Changing the loops of a nanobody against a NIPSNAP family protein

The surface that the nanobody covered on its target, a NIPSNAP family protein from Enterobacterales, had two parts: a helical patch rich in aliphatic and aromatic side chains, and a neighboring strand carrying polar and charged ones. The structures and outcomes described here all came from computation, and none was measured in an experiment.

The target sequence, possibly a single domain of the protein, was: MPNVIEVLQYTLNPGTGDAFHSVMKCQSVPLHTSCGINVLRFGNSLHDNDNYYLVREFENLAKMEAVLAQFYADSRWREGPRSEIISMIQESHRVVMSGDLPIA

The starting nanobody was: QVQLQESGGGLVQAGGSLRLSCTTSGLIFLIQQLSWFRQAPGEEREFVGAISVYFGVTDYADSVKGRFTISRDNAKNTFYLQMNSLKTEDTAVYYCAASEGWRKMYSVNPDYWGQGTQVTVSS

This is the structural model for those sequences.
Amino acid sequence: MPNVIEVLQYTLNPGTGDAFHSVMKCQSVPLHTSCGINVLRFGNSLHDNDNYYLVREFENLAKMEAVLAQFYADSRWREGPRSEIISMIQESHRVVMSGDLPIA
Amino acid sequence: QVQLQESGGGLVQAGGSLRLSCTTSGLIFLIQQLSWFRQAPGEEREFVGAISVYFGVTDYADSVKGRFTISRDNAKNTFYLQMNSLKTEDTAVYYCAASEGWRKMYSVNPDYWGQGTQVTVSS
């Protein structure tokens, strides 16, 4: 029954944090929403503007894989923000957790 | 935990082709990058090529560009190394590897490794 939450961390090229956020806010995240993907949070880290987080929610692990594969194959992403987003990311890390994890 | 298993290695004549397979299992949702490395006797393990899982960005070592191609079959949790125009210097143990992180440049320390499969190219 619990959904799954994916937390992505991106290390960006130095000095690109504001440009990256603009593309996320104006293009990529709205496209996520139009594709039915629930984006819980996104933004620049308070300690490092070139460190970026994206938090997305999915029904389960199988849906996460299928929905993301479909999203990144969508022509609106490939012909829209893809080139600019990929150009600014140096590396990415991911944690996937249960949506109902208790706070201990 | 992600498990990787290579197959498809063997003996092939120079100029020939071979396709290696790598089947992934376990917590495969953790994987952001899939890669191939190789190691010849007495040499350090060297990067061959990689593909990012979601972005589909490929990268290859200069020594194999234009001859080797990485591809995926998501339905089978398998990715491939198609090796064409093989040379004797391609002789090595080939390893598939997986990373939970993705790095644009191919200097990545993989988190998971397969056991390796021998490729021997005879002249």

Residues were numbered sequentially along each chain, not by an antibody scheme. The nanobody's CDR1 set Phe29 against target Leu61, Met64 and Val96. CDR2 lay on the helical patch, and CDR3 ran along target residues 86 to 92, where nanobody Arg103 formed a salt bridge with Glu91. Each mutant was made from the working design, the best so far, and compared with it.

The first mutant was Ile28Thr + Gln32Glu, in CDR1. Ile28 had only grazed target Glu65, while Gln32 had hydrogen-bonded to target Ser92 and lain against Arg94. It came out far behind in the prediction, with no reliable binding pose. Glutamate cannot donate a hydrogen bond as glutamine can, which may have mattered, but the two changes could not be judged separately.

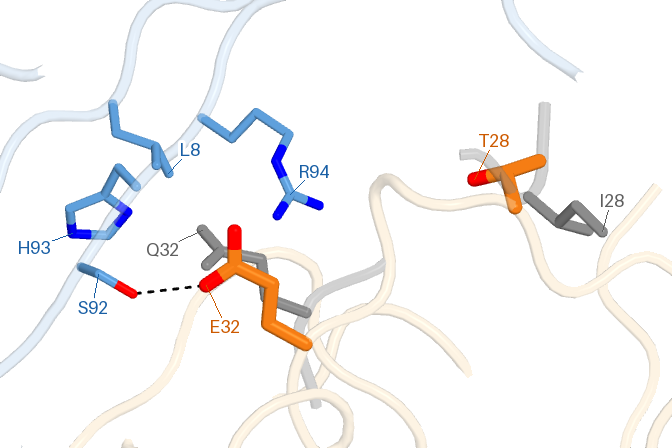
Gln32Glu and Ile28Thr, with target Ser92, His93 and Arg94; in the close-ups, old side chains are gray, new ones orange and target residues blue. The close-ups each come from a single predicted structure, whose polar contacts are dashed; some don't hold up in repeat predictions, and the text doesn't count them.

Next came Tyr54Arg + Val57Asp + Glu100Leu. In CDR2, Tyr54 had rested on target Leu68 and Tyr72, and Val57 on Ile86; Glu100 of CDR3 had brushed target Arg94. The prediction put this mutant far behind and could not place it with confidence. Bringing charges onto a hydrophobic patch was a plausible cause, since charged groups are costly to strip of water.

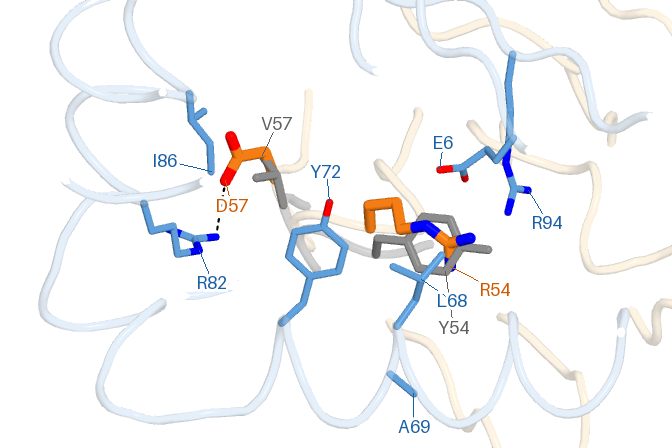
Tyr54Arg and Val57Asp, with target Leu68, Tyr72 and Ile86.

Ile28Val + Val57Ile shortened the side chain near target Glu65 and lengthened the one on target Ile86. The mutant came out behind. Both new residues kept the old contacts, but nanobody Gln32 and Trp102 lost some of their hold on target Ser92, while Trp102 reached Glu91. Nothing at the changed positions explained the setback.

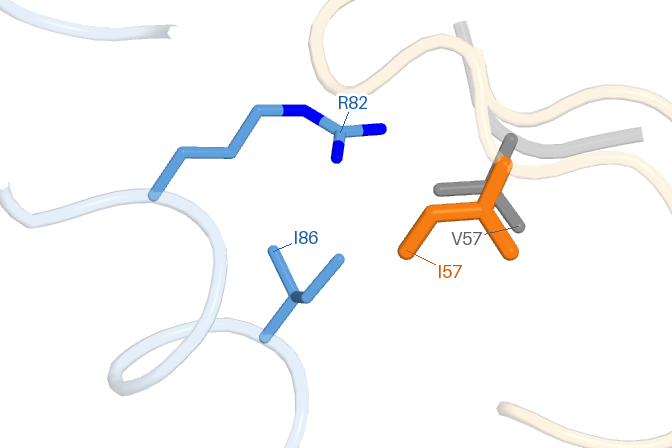
Val57Ile, with target Arg82 and Ile86.

Tyr54Gln replaced the ring lying on target Leu68 and Tyr72 with a neutral amide. This mutant finished about level, and the starting design stayed in place. Gln54 kept Tyr72 but lost Leu68, so a ring did not seem essential here. The same Ser92 contacts disappeared as in the previous mutant, making them a doubtful explanation for that result.

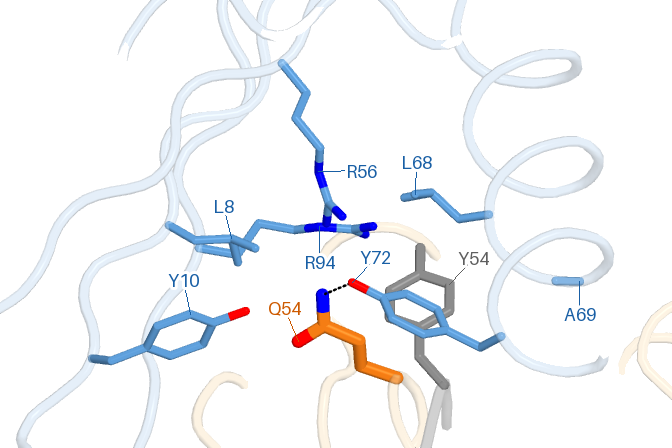
Tyr54Gln, with target Leu68, Ala69 and Tyr72.

Gln32Glu + Lys104Pro altered the partner of target Ser92 together with a CDR3 lysine. Lys104 had lain on target Ile86, hydrogen-bonded to the backbone of Ile86 and Ser87, and paired its own backbone with Gln90. The mutant fell far behind, without a dependable pose. Proline has neither a backbone NH nor an amino group at its tip, so it could have disrupted this network, though its effect was not isolated.

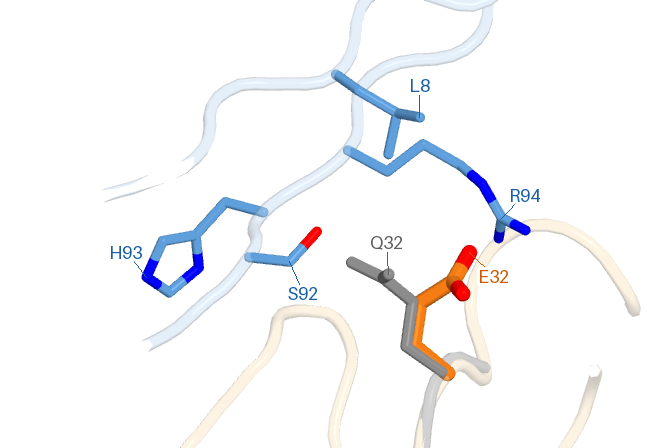
Gln32Glu, laid onto the earlier design's pose, with target Ser92, His93 and Arg94.

In Gln32Glu + Gly101Lys, the same CDR1 change accompanied a new side chain in CDR3, where Gly101 had scarcely reached target Ser92 and His93. The pair came out ahead and became the working design. Lys101 lay against His93 and formed a salt bridge with target Glu91, while Glu32 kept a hydrogen bond to Ser92. Nanobody Phe55 also gained target Tyr10, and Lys104 lost its packing on Ile86. The added charge pairing was a likely contributor, and Glu32 was evidently acceptable in this company.

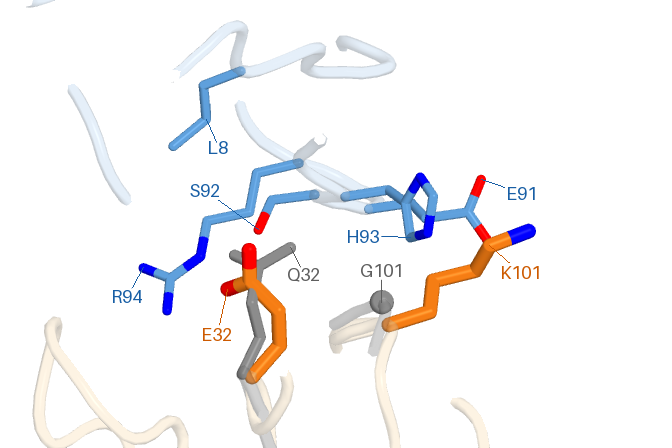
Gln32Glu and Gly101Lys, with target Glu91, Ser92, His93 and Arg94.

Ile28Thr + Met105Arg followed. Ile28 by then rested against target Glu65, and Met105 of CDR3 had no lasting contact. The prediction placed the mutant ahead, and both changes were kept. Thr28 hydrogen-bonded to Glu65, a hydroxyl plausibly suiting a carboxylate better than a hydrocarbon did; Arg105 stayed clear of the target. The working design now held both changes of the first mutant, so their effect apparently depended on the surrounding sequence.

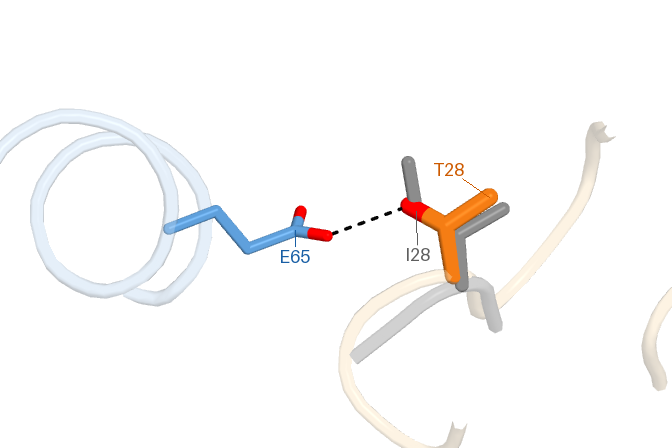
Ile28Thr, with target Glu65.

Tyr106Pro changed a CDR3 residue that had no regular partner on the target. It came out ahead and was carried forward. Pro106 found no partner either, so contacts did not account for the gain. Proline restricts the backbone and may have helped hold the loop in a useful shape.

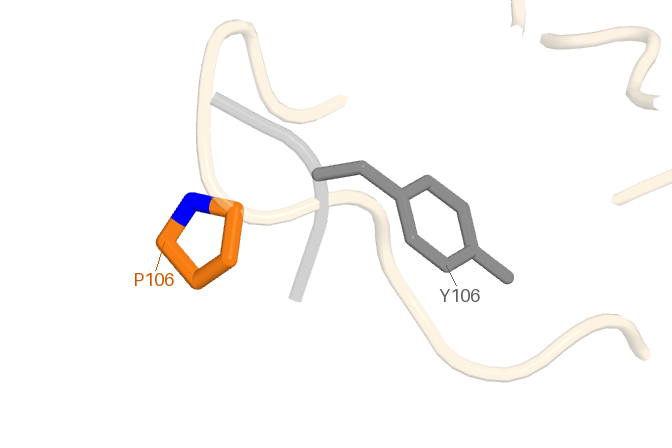
Tyr106Pro, with no target residue near enough to show.

Glu100Asn removed a negative charge that had just skimmed target His93. The prediction hardly moved, and Glu100 was retained. Asn100 touched His93 just as lightly, suggesting that this peripheral charge mattered little.

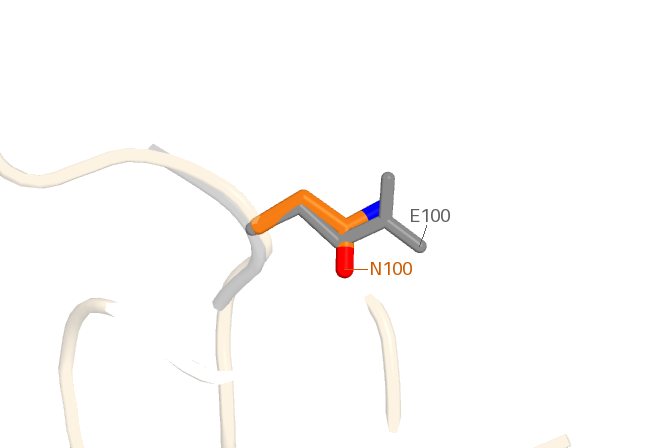
Glu100Asn, with no target residue close enough to draw.

Tyr54Phe + Phe55Trp + Lys101Trp changed residues in two loops. Tyr54 had contacted target Leu68, Ala69, Tyr72 and Arg94; Phe55 had sat among Tyr10, Tyr72, Trp77, Ile86 and Ile89; and Lys101 had lain on His93. The mutant landed far behind, with no credible pose. Tryptophan may have been too large for the space around Phe55, but the lost hydroxyl and lost charge could also have contributed.

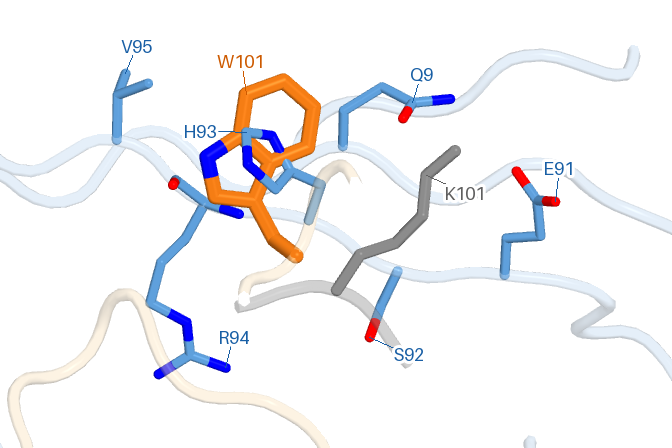
Lys101Trp, laid onto the earlier design's pose, with target Glu91, His93 and Arg94.

Ser52Gly removed a CDR2 side chain that made no steady contact. The result was roughly a tie, and the change was not adopted. Gly52 remained off the target, but nanobody Tyr54 gained a hydrogen bond to target Arg94 and lost Ala69, while Trp102 gained packing on Ser92 and Lys104 lost it on Ile86. These small exchanges may have cancelled out.

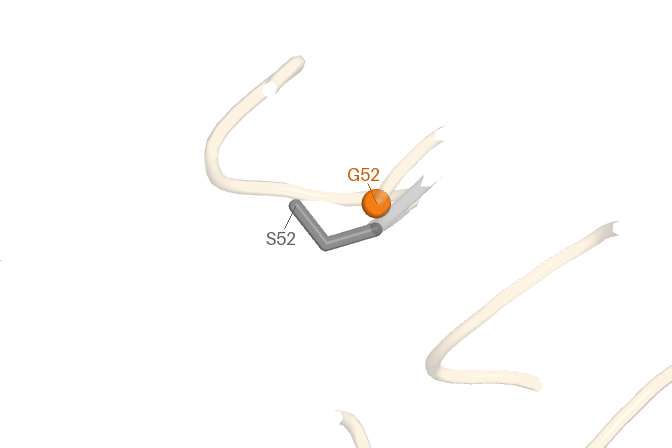
Ser52Gly, with no target residue within drawing range.

The next mutant was Glu32Gln + Glu100Asn + Pro110Tyr. Glu32 had been hydrogen-bonding to target Ser92 and the Arg94 backbone and forming a salt bridge with Arg94; Glu100 had grazed His93, and Pro110 of CDR3 had no stable contact. It came out behind. Gln32 still bonded to Ser92 but lay against Arg94 without the salt bridge, Asn100 stayed peripheral, and Tyr110 made no contact. Nanobody Tyr54 lost its packing on Arg94, while Phe29 gained a backbone bond to it. Glu100Asn alone had been neutral, which pointed to the other changes or to the combination.

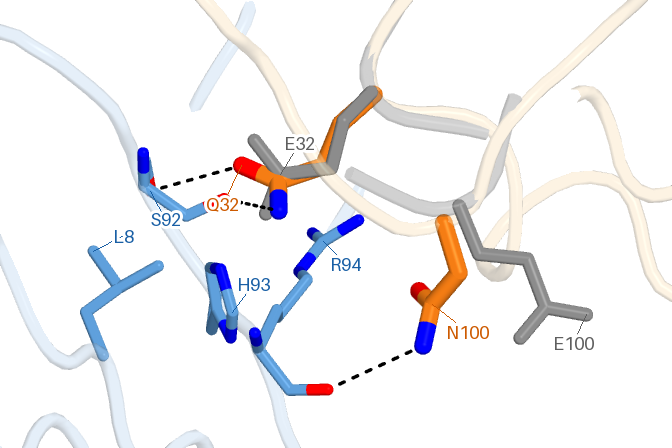
Glu32Gln and Glu100Asn, with target Ser92, His93 and Arg94.

Phe55His changed only the ring enclosed by target Tyr10, Tyr72, Trp77, Ile86 and Ile89, at a position that also made a backbone hydrogen bond with Arg82. The prediction left it far behind and gave no trustworthy pose. Histidine is smaller and much more polar than phenylalanine, and probably suited this hydrophobic pocket poorly.

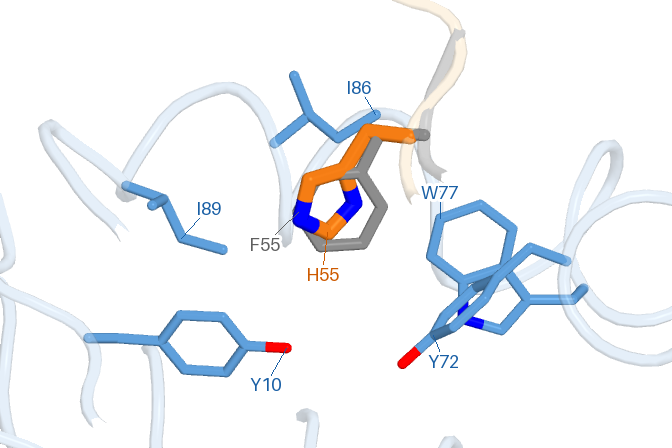
Phe55His, laid onto the earlier design's pose, with target Tyr10, Tyr72, Trp77, Ile86 and Ile89.

Tyr54Phe + Trp102Ser + Lys104Tyr combined a change over target Leu68 and Tyr72 with two in CDR3. Trp102 had covered target Ile89 and paired its backbone with Ser92, and Lys104 had bonded to the backbone of Ile86, Ile89 and Gln90. This mutant also ended far behind, its placement uncertain. Serine could not cover Ile89 as an indole did, and tyrosine lacked lysine's flexible, charged tip; either might have loosened the loop.

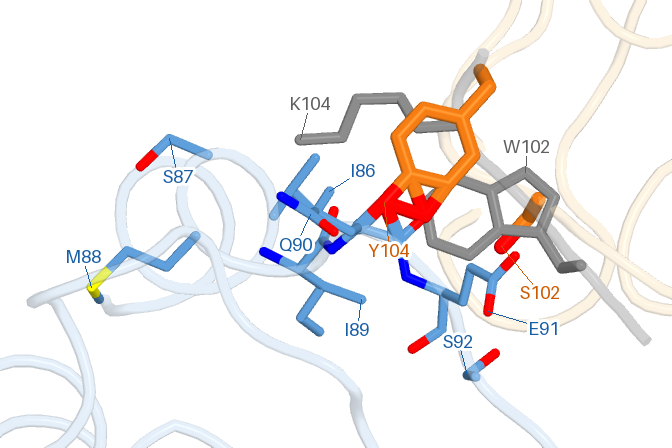
Lys104Tyr and Trp102Ser, with target Ile86, Ile89, Gln90 and Ser92.

Glu32Gln + Ser52Gly + Val108Arg replaced the glutamate bonded to target Ser92 and Arg94, plus two residues without steady contacts, in CDR2 and CDR3. The mutant came out ahead and became the working design. Gln32 now simply lay against Arg94, to which nanobody Tyr54 and the backbone of Phe29 gained hydrogen bonds. Nanobody Trp102 reached target Glu91, Thr28 lost its bond to Glu65, and Phe55 lost Tyr10. Gly52 and Arg108 stayed off the target. The new bonds may have compensated for the salt bridge, but no single change could be credited: Ser52Gly alone had tied, and Glu32Gln had been part of a mutant that fell behind.

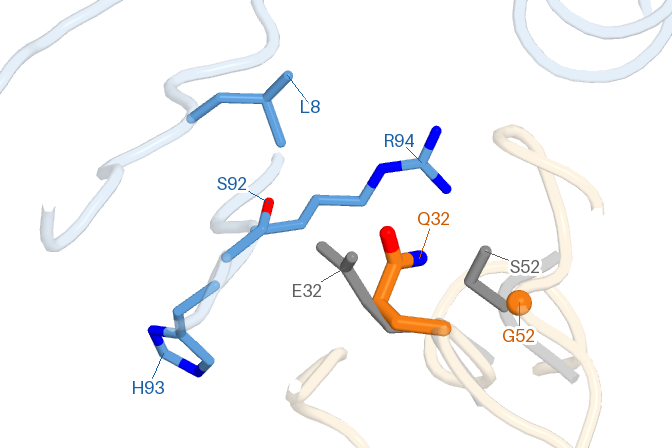
Glu32Gln and Ser52Gly, with target Ser92, His93 and Arg94.

Val57Trp + Lys104Leu changed the valine on target Ile86 and the lysine bonded to the backbone of target Ile86, Ser87, Ile89 and Gln90. It dropped far behind, and no convincing pose emerged. Leucine's side chain cannot donate hydrogen bonds to backbone carbonyls, and tryptophan may have crowded Ile86.

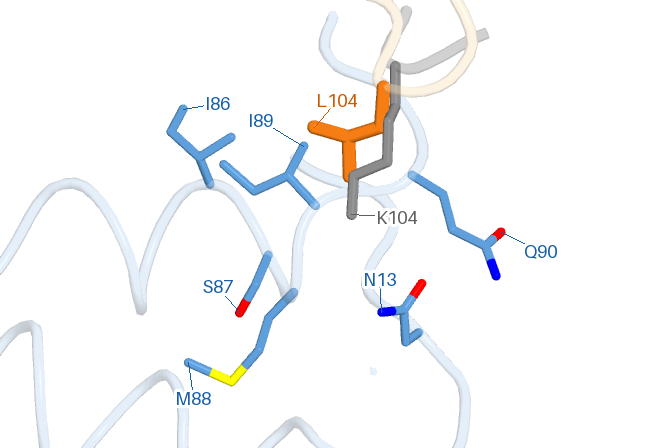
Lys104Leu, with target Ile86, Ser87, Ile89 and Gln90.

Arg105Ile exchanged a charged residue with no lasting target contact for a hydrophobic one. The two designs came out about even, so Arg105 stayed. Ile105 was likewise out of contact, and the position appeared tolerant of either chemistry.

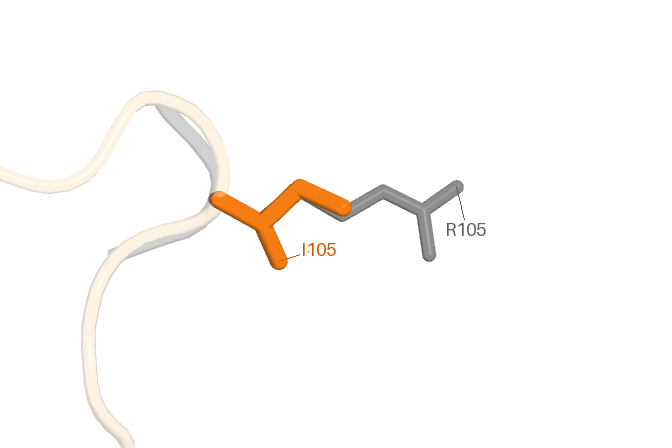
Arg105Ile, with no target residue near enough to appear.

In Gln32Tyr + Tyr54Ile, both old residues had touched target Arg94, with Tyr54 hydrogen-bonding to it and also covering Leu68, Ala69 and Tyr72. The prediction set the mutant far behind. Tyr32 spread over target Leu8, Ser92, His93 and Arg94, while Ile54 kept only Tyr72. Gln54 had earlier been tolerated with equally sparse contact, so lost packing alone was an incomplete explanation; the bulk of Tyr32 or the branched, nonpolar Ile54 may have fitted badly.

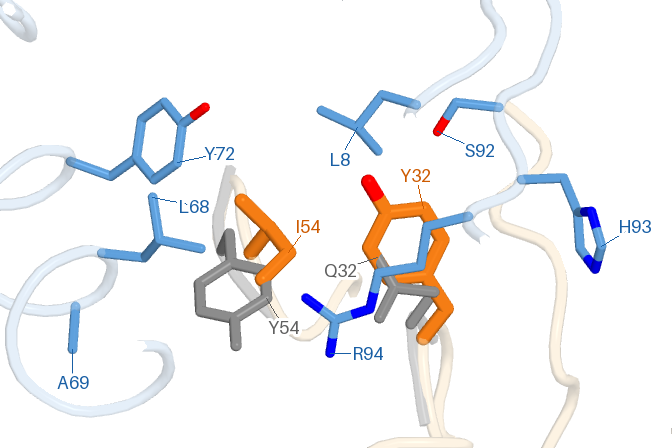
Tyr54Ile and Gln32Tyr, with target Leu68, Tyr72, Ser92 and Arg94.

Phe55Ile + Trp102His + Lys104Tyr changed the ring in the target's Tyr72 and Trp77 pocket, the indole on target Ile89, Glu91 and Ser92, and the lysine bonded to the target backbone around Gln90. It came out far behind, with no reliable pose. Isoleucine lacked the flat ring, histidine offered less hydrophobic surface, and tyrosine lacked the amino group, so the loss may have had several causes.

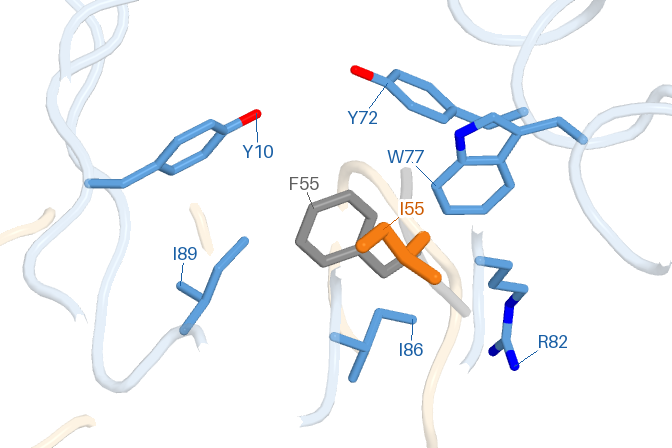
Phe55Ile, laid onto the earlier design's pose, with target Tyr72, Trp77, Ile86 and Ile89.

The best design overall was the one reached with Glu32Gln + Ser52Gly + Val108Arg. It came out far ahead of the start, with a confidently predicted interface, and differed from it by Ile28Thr + Ser52Gly + Gly101Lys + Met105Arg + Tyr106Pro + Val108Arg.

Its sequence was: QVQLQESGGGLVQAGGSLRLSCTTSGLTFLIQQLSWFRQAPGEEREFVGAIGVYFGVTDYADSVKGRFTISRDNAKNTFYLQMNSLKTEDTAVYYCAASEKWRKRPSRNPDYWGQGTQVTVSS

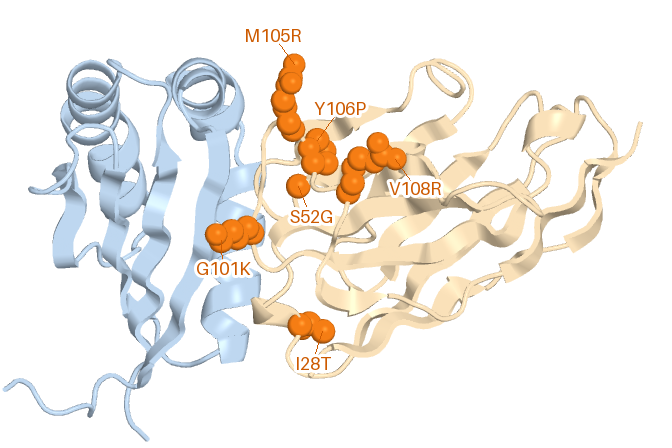
The final complex, with the target pale blue, the nanobody pale orange and the side chains that differ from the start as orange spheres.

On the target's helical patch, the predictions favored phenylalanine at nanobody position 55, in the pocket of target Tyr72, Trp77, Ile86 and Ile89, with a small hydrophobic residue at 57. Tyrosine at 54 linked this patch to target Arg94, although glutamine was tolerated. Nanobody Phe29 covered target Leu61, Met64 and Val96 but was never varied. Along the strand, the favored design placed positive charges at nanobody 101 and 103 beside target Glu91, tryptophan at 102 over Ile89, and lysine at 104 against the exposed backbone, with main-chain bonds to Gln90 and Ser92. Nanobody position 32 accepted glutamine or glutamate depending on context, and proline at 106 helped without touching the target.

The predictions argued most directly against a polar ring at nanobody position 55. They also disfavored charges at 54 and 57, bulky rings at 32 and 57, and any tested replacement of Trp102 or Lys104, though these were seen only alongside other changes.